# Side-chain swaps in an antibody Fv against an Acinetobacter ankyrin repeat protein

The target was an ankyrin repeat domain-containing protein from Acinetobacter.

Target sequence: MHDASAHGRPILLEYLVNKGADINERGGVLGGNALNEAVKNQHIDIINYLLDLNIEMIIEEPEYNPLFTAIYVGNLTIVKILIFRGIDYKISYTGDYMNNMDAEAFALERREKQIASYLNSLKHKD

Starting Fv, numbered sequentially along each chain: VH: QVQLVQSGAEVKKPGASVKVSCKASGYTFTSYPMHWVRQAPGQGLEWVGWIDPEDGRTFYAQKFRGRVTMTRDTSISTAYMELSRLRSDDTAVYYCARDLSAKPSGAFAYWGRGTLVTVSS VL: QAVLTQPPSVSGAPGQRVTISCTGSSSNPKAFWDVHWYQQLPGTAPKLLIYGDNNRPSGVPDRFSGSKSGTSASLAITGLQAEDEADYYCQSVIFLSDEVVFGGGTQLTVL

Modelled complex:
């Protein structure tokens, strides 16, 4: 699952799913599920495929949150896909290296001004 | 041509502060993160932090938080790193380095020649 | 604690192929984003040699290449030349914290 998603191998990924692979299995380089690997490597076709299979959008840990991965790689299209599919973009994290950090704050830290502006517009929508 | 010109070597006593400068030319100063990296004699490279020259935001390595202050003056395209409460193990060459990307990618494409800071009693 | 481990030294004869490993520790966050490599000649600032795992900046010969698999990265130097004798550092960035981590460095000796 993770390797096929990371390397953009949709035929192999579909084969694994048809053989009963757990789409929500955690592992890989990032330690989340296959969605996070596909987002890191910006494979939009695989992102949409996994989301169509109702893969979990992990939000409990920021390291596994695909929205934060999309911000890190700087891909506004993937950010929009995840938000359209219902990811919680308002969640914030506090930890050893974060103080009340939400997706907009992270986008600002990454100097992703277009992504930050987009996220800000969603928070202030009437 | 991108150039990063650093201030000259400094000798300090323990407990003092030092402020190293890095003047940038050959590119739009405010468009790229500026990093600071140090190297103690005979040792490896150690990252200190970076500054966003556009708005002055700073991000410091945990080891240096509370002792380092990074600033810039956009009118003269110059970044500064100030390290306070100096110890003998702060003796190192201090480099400024520009990020390859307008984003903090962490790939340091351009380096100053370094500034030797010696801390001795 | 984020750590990148390199061998302290490697050596090779002119014309040979050498590799330098760079391994992330299990105590690090599970994601090392893109690995970069630097060459440092004695008495000089580091020079960016490889970025984003396997991209060469302009002016770096194609006999330098990088690769990455899991938490391990490798720098390969083919056609080893006397001027390749230098210190080599791998480097990465910790996801979310944006904290930069350097490997300990590898001294390459050309025999």
């Amino acid at each position: 699952m993770h390797d096929a998603s990371a390397h953009g191998r949709p035929i192999l990924l579909e084969y694994l799913v048809n053989k009963g692979a757990d789409i929500n299995e955690r592992g890989g380089v990032l330690g989340g599920n296959a969605l996070n690997e596909a987002v890191k490597n910006q494979h939009i076709d695989i992102i949409n495929y996994l989301l169509d299979l109702n893969i979990e959008m992990i939000i409990e840990e920021p390291e596994y949150n695909p929205l934060f991965t999309a911000i890190y790689v700087g891909n506004l299209t993937i950010v929009k896909i995840l938000i359209f599919r219902g990811i919680d973009y308002k969640i914030s994290y506090t930890g050893d290296y974060m103080n009340n950090m939400d997706a907009e704050a992270f986008a600002l830290e990454r100097r992703e001004k277009q992504i930050a502006s987009y996220l800000n517009s969603l928070k202030h929508k009437d | 041509q991108v150039q990063l010109v650093q201030s000259g070597a400094e000798v300090k006593k323990p407990g003092a502060s030092v402020k190293v400068s890095c003047k940038a030319s050959g590119y739009t100063f405010t468009s790229y993160p500026m990093h600071w990296v140090r190297q103690a004699p005979g040792q490896g490279l150690e990252w200190v932090g970076w500054i966003d020259p556009e708005d002055g935001r700073t991000f410091y390595a945990q080891k240096f938080r509370g002792r380092v202050t990074m600033t810039r003056d956009t009118s003269i395209s110059t970044a500064y790193m100030e390290l306070s409460r100096l110890r003998s193990d702060d003796t190192a060459v201090y480099y400024c380095a520009r990020d390859l990307s307008a984003k903090p990618s962490g790939a340091f494409a351009y380096w100053g020649r370094g500034t030797l800071v010696t801390v001795s009693s | 604690q984020a750590v990148l481990t390199q061998p302290p030294s490697v050596s090779g004869a002119p014309g040979q192929r050498v590799t330098i490993s760079c391994t992330g520790s299990s105590s690090n966050p599970k994601a090392f984003w893109d690995v970069h490599w630097y060459q440092q000649l004695p008495g000089t600032a580091p020079k960016l040699l490889i970025y984003g795992d396997n991209n060469r900046p302009s002016g770096v010969p194609d006999r330098f290449s990088g690769s990455k698999s899991g938490t391990s990265a490798s720098l390969a130097i083919t056609g080893l030349q006397a001027e390749d004798e230098a210190d080599y550092y791998c480097q990465s960035v910790i996801f979310l914290s944006d904290e930069v981590v350097f490997g300990g460095g590898t001294q390459l000796t050309v025999l």

All structures here were modelled, so every effect on binding is a prediction rather than a measurement.

## Heavy-chain K103F

Carrying heavy-chain K103F, the Fv was predicted to bind far more weakly than the starting design, the current lead. In CDR-H3, K103 had lain against target E112 and formed a salt bridge with it. With phenylalanine, the complex could not be modelled reliably, so the new contacts were unknown. An aromatic ring cannot pair with a carboxylate as lysine does, which may explain the loss. K103 stayed.

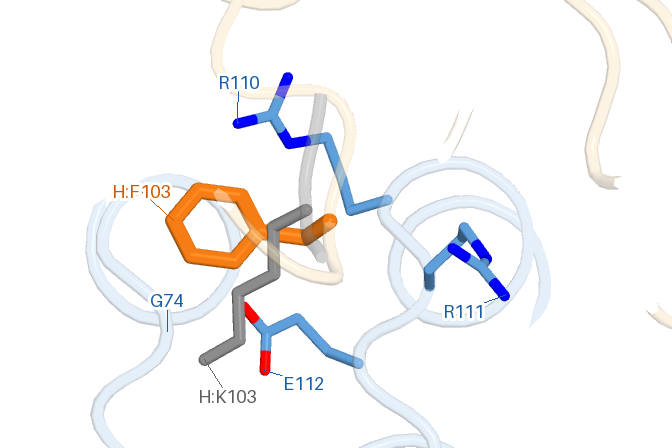
Heavy-chain K103F, with the old side chain in gray, the new one in orange, and target G74, R110, R111 and E112 in blue. Throughout, dashed lines are the polar contacts of just the one model drawn; the text counts only contacts that most of the models share.

## Heavy-chain A102Q

After heavy-chain A102Q, the modelled interface was plausibly as stable as before. This CDR-H3 position hydrogen-bonded to target R111 through its backbone, with either alanine or glutamine. A main-chain bond can survive a change of side chain, and the longer glutamine found no additional partner. The swap was not kept.

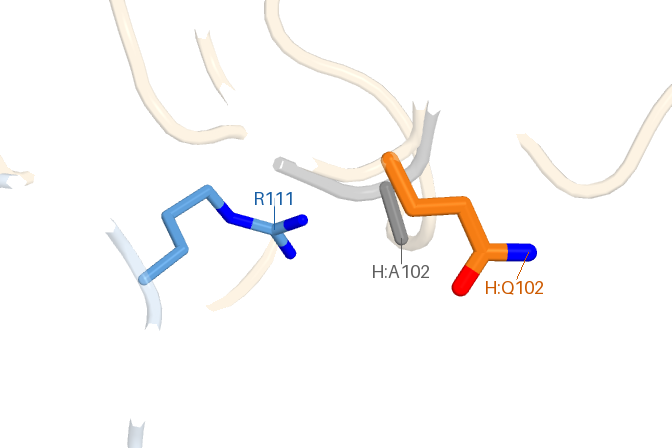
Heavy-chain A102Q beside target R111.

## Heavy-chain R57F

The complex bearing heavy-chain R57F was predicted to be looser than that of the current lead. In CDR-H2, R57 had hydrogen-bonded to the backbone of target L108, whereas phenylalanine rested against target R111.

Heavy-chain S31 and W50 lost their contacts with target R111, and heavy-chain F59 left target E109. New links, from heavy-chain D55 to target R111 and from light-chain D98 to target Y72, apparently did not compensate. The position seemed to prefer a polar side chain, and R57 stayed.

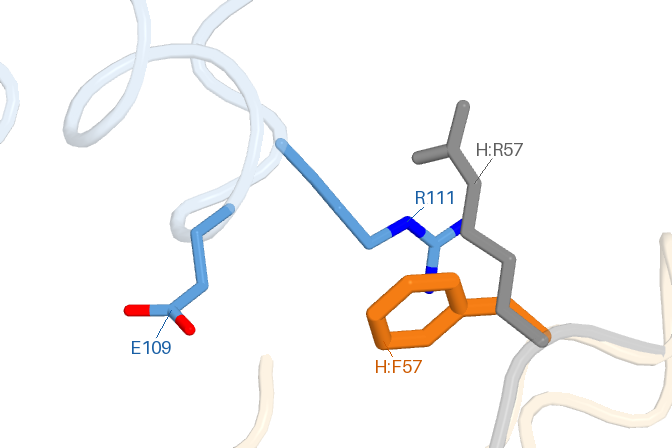
Heavy-chain R57F near target E109 and R111, with the old binder laid onto the new pose.

## Light-chain L96G

With light-chain L96G, computed binding came out weaker than for the current lead. The CDR-L3 leucine had nestled among target P62, E63, F68, M98 and F106, a largely hydrophobic patch. Glycine only grazed the surface around target M98 and F106, and neighbouring light-chain F95 lost target T69.

Removing the side chain probably left the patch unfilled and made the loop more flexible. A new salt bridge between light-chain D34 and target K40 did not rescue the mutant, and L96 was retained.

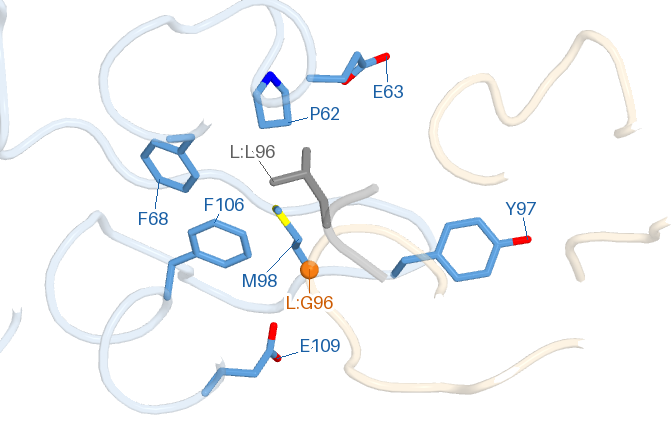
Light-chain L96G among target P62, E63, F68, Y97, M98, F106 and E109.

## Light-chain F95L

The takeaway for light-chain F95L was that predicted binding deteriorated. In CDR-L3, the phenylalanine had spanned the target's helical residues E63, T69 and Y72, but leucine reached only E63. Light-chain W33 gained a backbone hydrogen bond to target K40. Since leucine is also hydrophobic, the breadth and flat face of the ring were probably what mattered. The current lead kept F95.

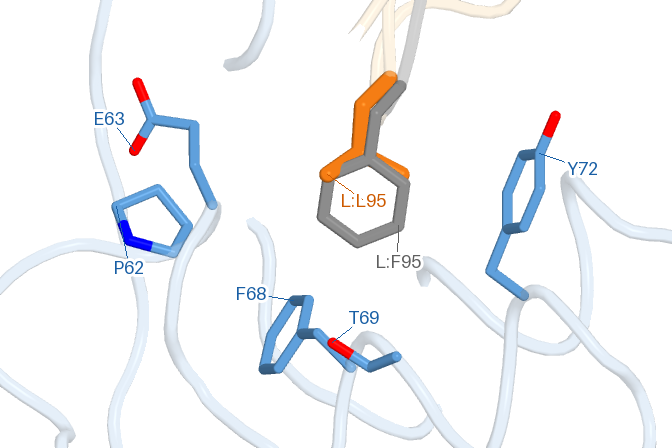
Light-chain F95L with target P62, E63, F68, T69 and Y72.

## Heavy-chain P33Y

The heavy-chain P33Y mutant was predicted to be a better binder than the current lead. The CDR-H1 proline had leaned on target R111. Tyrosine, longer and tipped with a hydroxyl, formed a hydrogen bond to the backbone of target E109.

Nearby, heavy-chain R57 gained packing and a salt bridge with target E109, while heavy-chain F59 moved from that residue to target Y97. Heavy-chain W50 and D52 stopped packing against target R111. The benefit may have come from the new hydrogen bond, the rearranged neighbours or both. This mutant became the current lead.

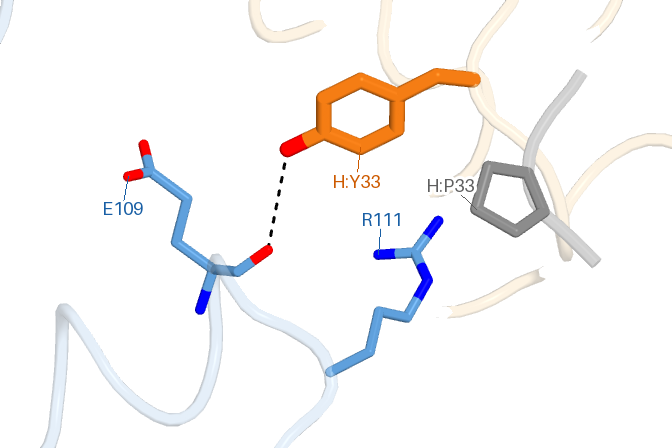
Heavy-chain P33Y beside target E109 and R111.

## Heavy-chain Y32D

Carrying heavy-chain Y32D, the Fv was impaired in predicted binding relative to the current lead. Both tyrosine and aspartate merely brushed target R111 from this CDR-H1 position, so the direct contacts did not explain the result. The differences lay in the light chain, where P29, W33 and F95 lost target V29, V73 and L30, respectively, and L96 gained target F68. The swap was dropped.

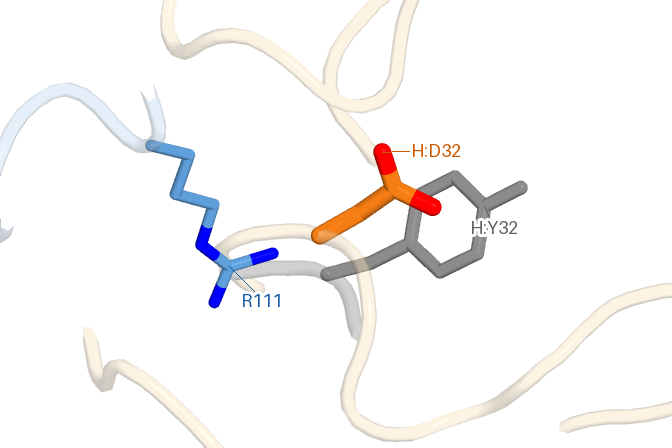
Heavy-chain Y32D near target R111.

## Heavy-chain E54K

The modelled interface after heavy-chain E54K was plausibly about as stable as before. The CDR-H2 glutamate had formed a salt bridge with target R111, while lysine simply lay alongside it. Light-chain P29 also lost touch with target V29. Tolerance of a charge reversal suggested that this bridge contributed little, perhaps because other heavy-chain groups also held R111. The swap was not carried forward.

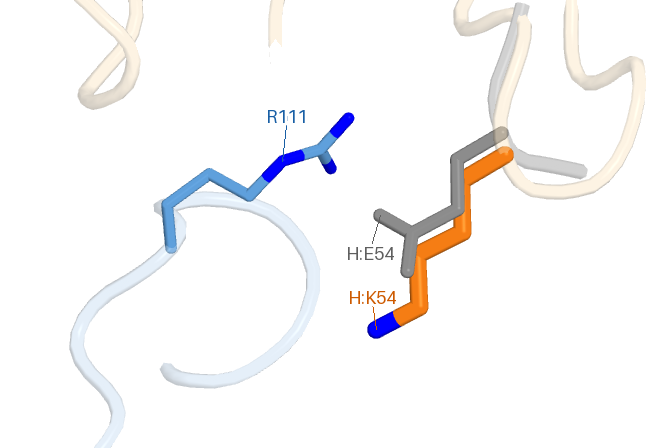
Heavy-chain E54K next to target R111.

## Light-chain S97E

The complex bearing light-chain S97E was expected to be looser than that of the current lead. Serine and glutamate both sat against target Y97 at this CDR-L3 position. However, adjacent light-chain D98 lost its hydrogen bond to target Y72 and came close to the similarly charged target E109. Light-chain K68 likewise approached target K40, and light-chain W33 lost target V73. Placing another acid beside D98 may have pushed the loop into a poorer arrangement. S97 stayed.

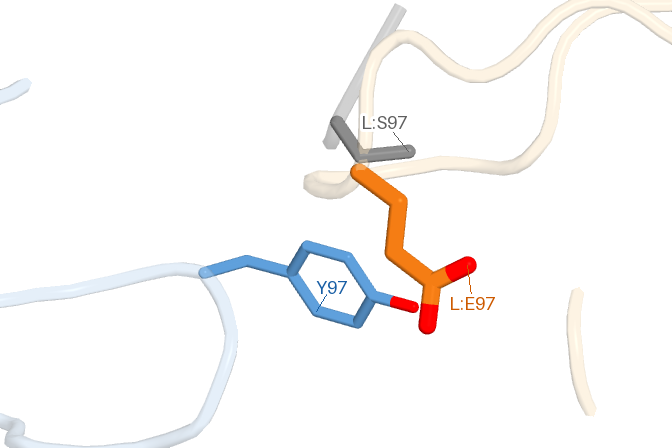
Light-chain S97E beside target Y97.

## Light-chain K30T

With light-chain K30T, predicted binding came out about equal to the current lead's. The CDR-L1 lysine had hydrogen-bonded to the backbone of target L30 and touched both target L30 and E63. Threonine kept only the E63 contact.

Light-chain P29, F95 and L96 lost some packing, but light-chain W33 gained contacts with target K40 and T69, and heavy-chain R65 formed a salt bridge with target D96. These changes may have balanced out. The current lead kept its lysine.

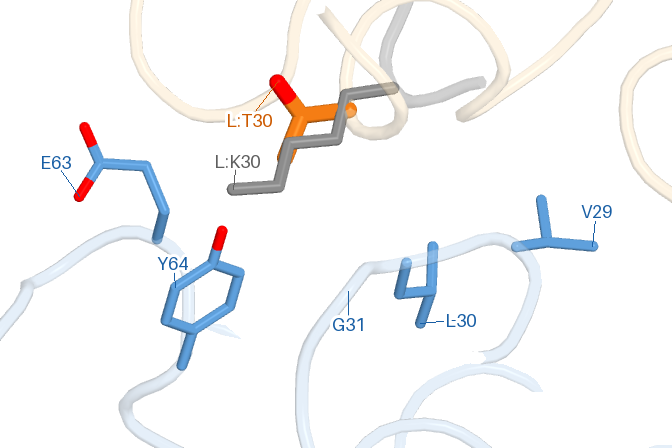
Light-chain K30T with target V29, L30, G31, E63 and Y64.

## Light-chain K30L

For light-chain K30L, the takeaway was a decline in computed binding. Leucine gave up the lysine's contacts with target L30 and E63 and only skimmed target V29. Light-chain W33, F95 and L96 also lost packing.

Threonine had shed the same charge and hydrogen bond without a clear penalty. The difference therefore more likely lay in leucine's failure to hold target E63, or in the absence of gains elsewhere. The swap was discarded.

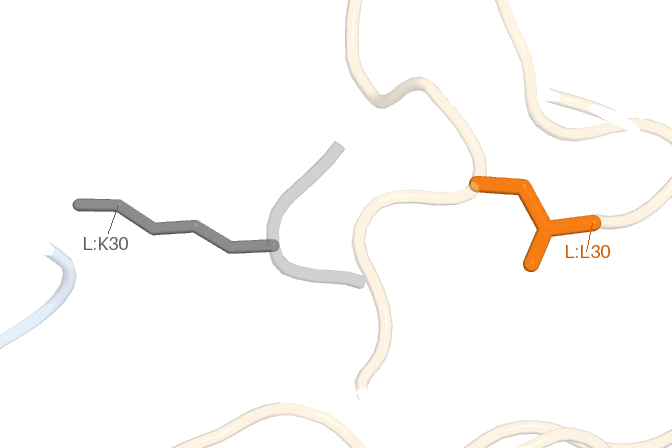
Light-chain K30L, with the old binder laid onto the new pose and no target residue close enough to be drawn.

## Heavy-chain R57V

The heavy-chain R57V mutant was predicted to be a far worse binder than the current lead. Arginine had packed against target E109 and formed a salt bridge with it, despite lying near the positive target R111. Valine touched R111 instead, and the Fv shifted on the target.

Heavy-chain T30 lost its hydrogen bond to target R111, and heavy-chain F59 and P104 lost packing against target Y97 and R110, respectively. New salt bridges elsewhere did not make up for this. As with phenylalanine, a nonpolar side chain apparently could not replace arginine's long polar reach. R57 remained.

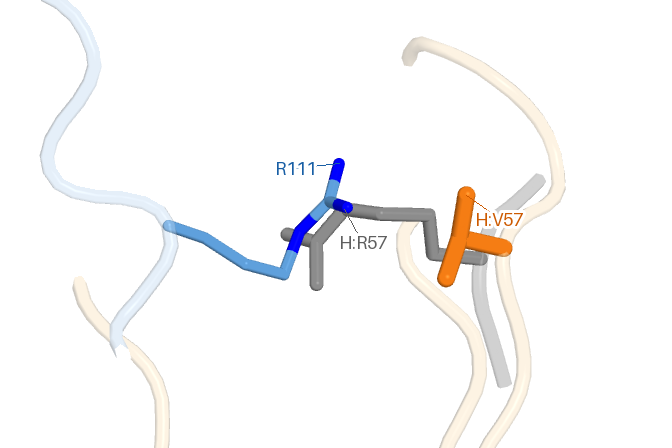
Heavy-chain R57V near target R111, with the old binder laid onto the new pose.

## Light-chain A31R

Carrying light-chain A31R, the Fv improved on the current lead in predicted binding. In that lead, the CDR-L1 alanine had made no consistent contact with the target. Arginine reached a target loop, hydrogen-bonding to the backbone of its V29 and lying against its L30, although light-chain P29 lost contact with target V29.

Arginine offers an aliphatic stem for packing and a tip that donates hydrogen bonds. That combination plausibly suited a loop with hydrophobic side chains and an accessible backbone. The swap joined heavy-chain P33Y in the current lead.

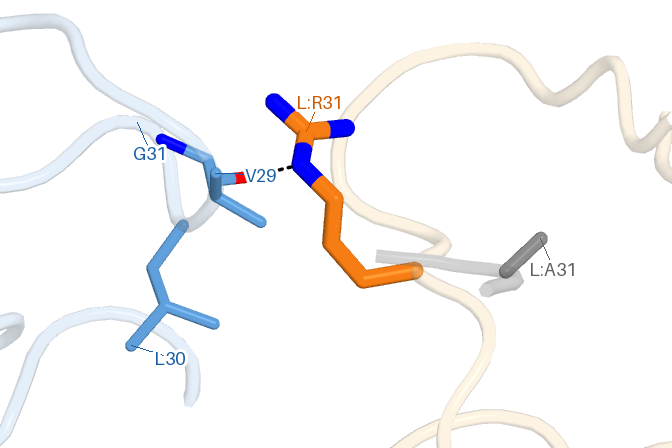
Light-chain A31R beside target V29, L30 and G31.

## Heavy-chain F59E

After heavy-chain F59E, the modelled interface was plausibly far less stable. The CDR-H2 phenylalanine had covered target D96 and Y97, whereas glutamate found no lasting partner. Heavy-chain R57 also lost its packing and salt bridge with target E109.

The swap removed an aromatic surface and probably placed a negative charge unfavorably near the acidic target D96. Extra contacts from light-chain R31 to target L30 and E63 did not offset the damage, and F59 was kept.

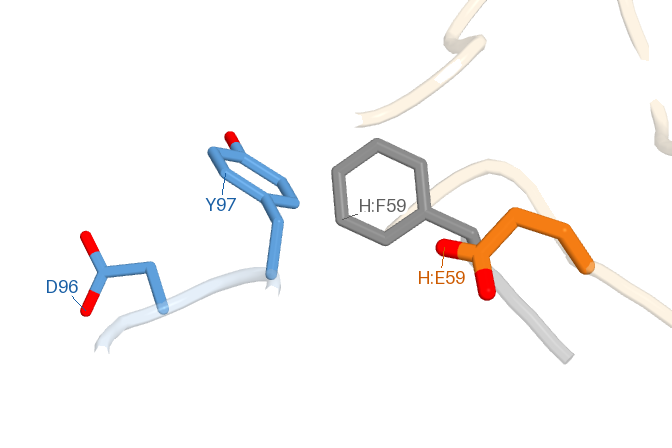
Heavy-chain F59E with target D96 and Y97.

## Heavy-chain K103L

The complex bearing heavy-chain K103L was predicted to be far looser than that of the current lead. Lysine had hydrogen-bonded to the backbone of target V73, in addition to its packing and salt bridge with target E112. The leucine mutant gave no trustworthy placement on the target. Aromatic and aliphatic replacements had now fared similarly, which pointed to lysine's charged amino group as the important feature. K103 was retained.

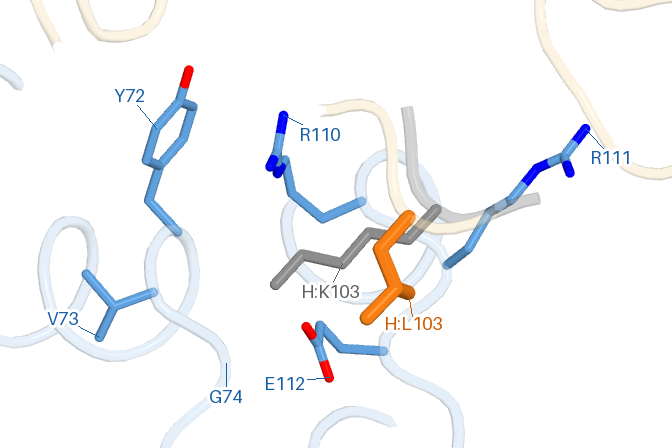
Heavy-chain K103L with target Y72, V73, G74, R110, R111 and E112.

## The design with heavy-chain P33Y and light-chain A31R

The best design overall carried heavy-chain P33Y and light-chain A31R. It was predicted to bind far better than the starting Fv, with moderate confidence in the modelled interface.

Final Fv: VH: QVQLVQSGAEVKKPGASVKVSCKASGYTFTSYYMHWVRQAPGQGLEWVGWIDPEDGRTFYAQKFRGRVTMTRDTSISTAYMELSRLRSDDTAVYYCARDLSAKPSGAFAYWGRGTLVTVSS VL: QAVLTQPPSVSGAPGQRVTISCTGSSSNPKRFWDVHWYQQLPGTAPKLLIYGDNNRPSGVPDRFSGSKSGTSASLAITGLQAEDEADYYCQSVIFLSDEVVFGGGTQLTVL

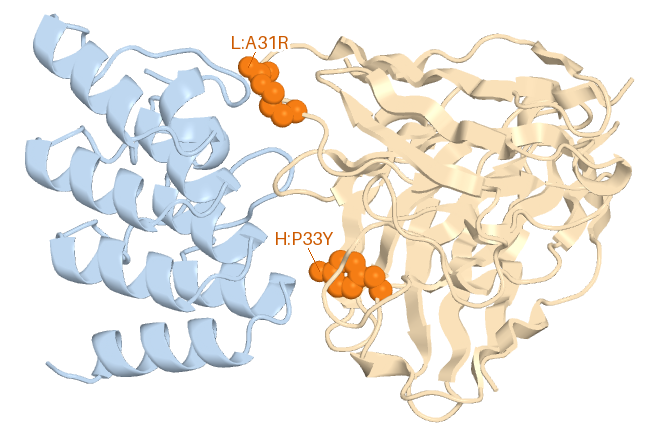
The whole final complex, with the target in pale blue, the binder in pale orange, and heavy-chain Y33 and light-chain R31 as orange spheres.

## What this target wanted from a binder

Around target E109 to E112, the predictions favored long side chains with polar tips. Heavy-chain K103 paired with target E112, heavy-chain R57 paired with target E109, and heavy-chain Y33 bonded to that glutamate's backbone. Target R111 was held by the backbones of heavy-chain T30 and S31 and by the acids D52 and E54 of the same chain, though E54 appeared replaceable.

Elsewhere, the predictions favored nonpolar bulk: aromatic rings at heavy-chain 59 against target Y97 and at light-chain 95 against target T69 and Y72, and leucine at light-chain 96 against target M98 and F106. At light-chain 31, they favored arginine, long enough to reach target V29 and L30.

They disfavored nonpolar replacements at heavy-chain 57 and 103, smaller side chains at light-chain 95 and 96, leucine at light-chain 30, and new acids at heavy-chain 32, heavy-chain 59 and light-chain 97.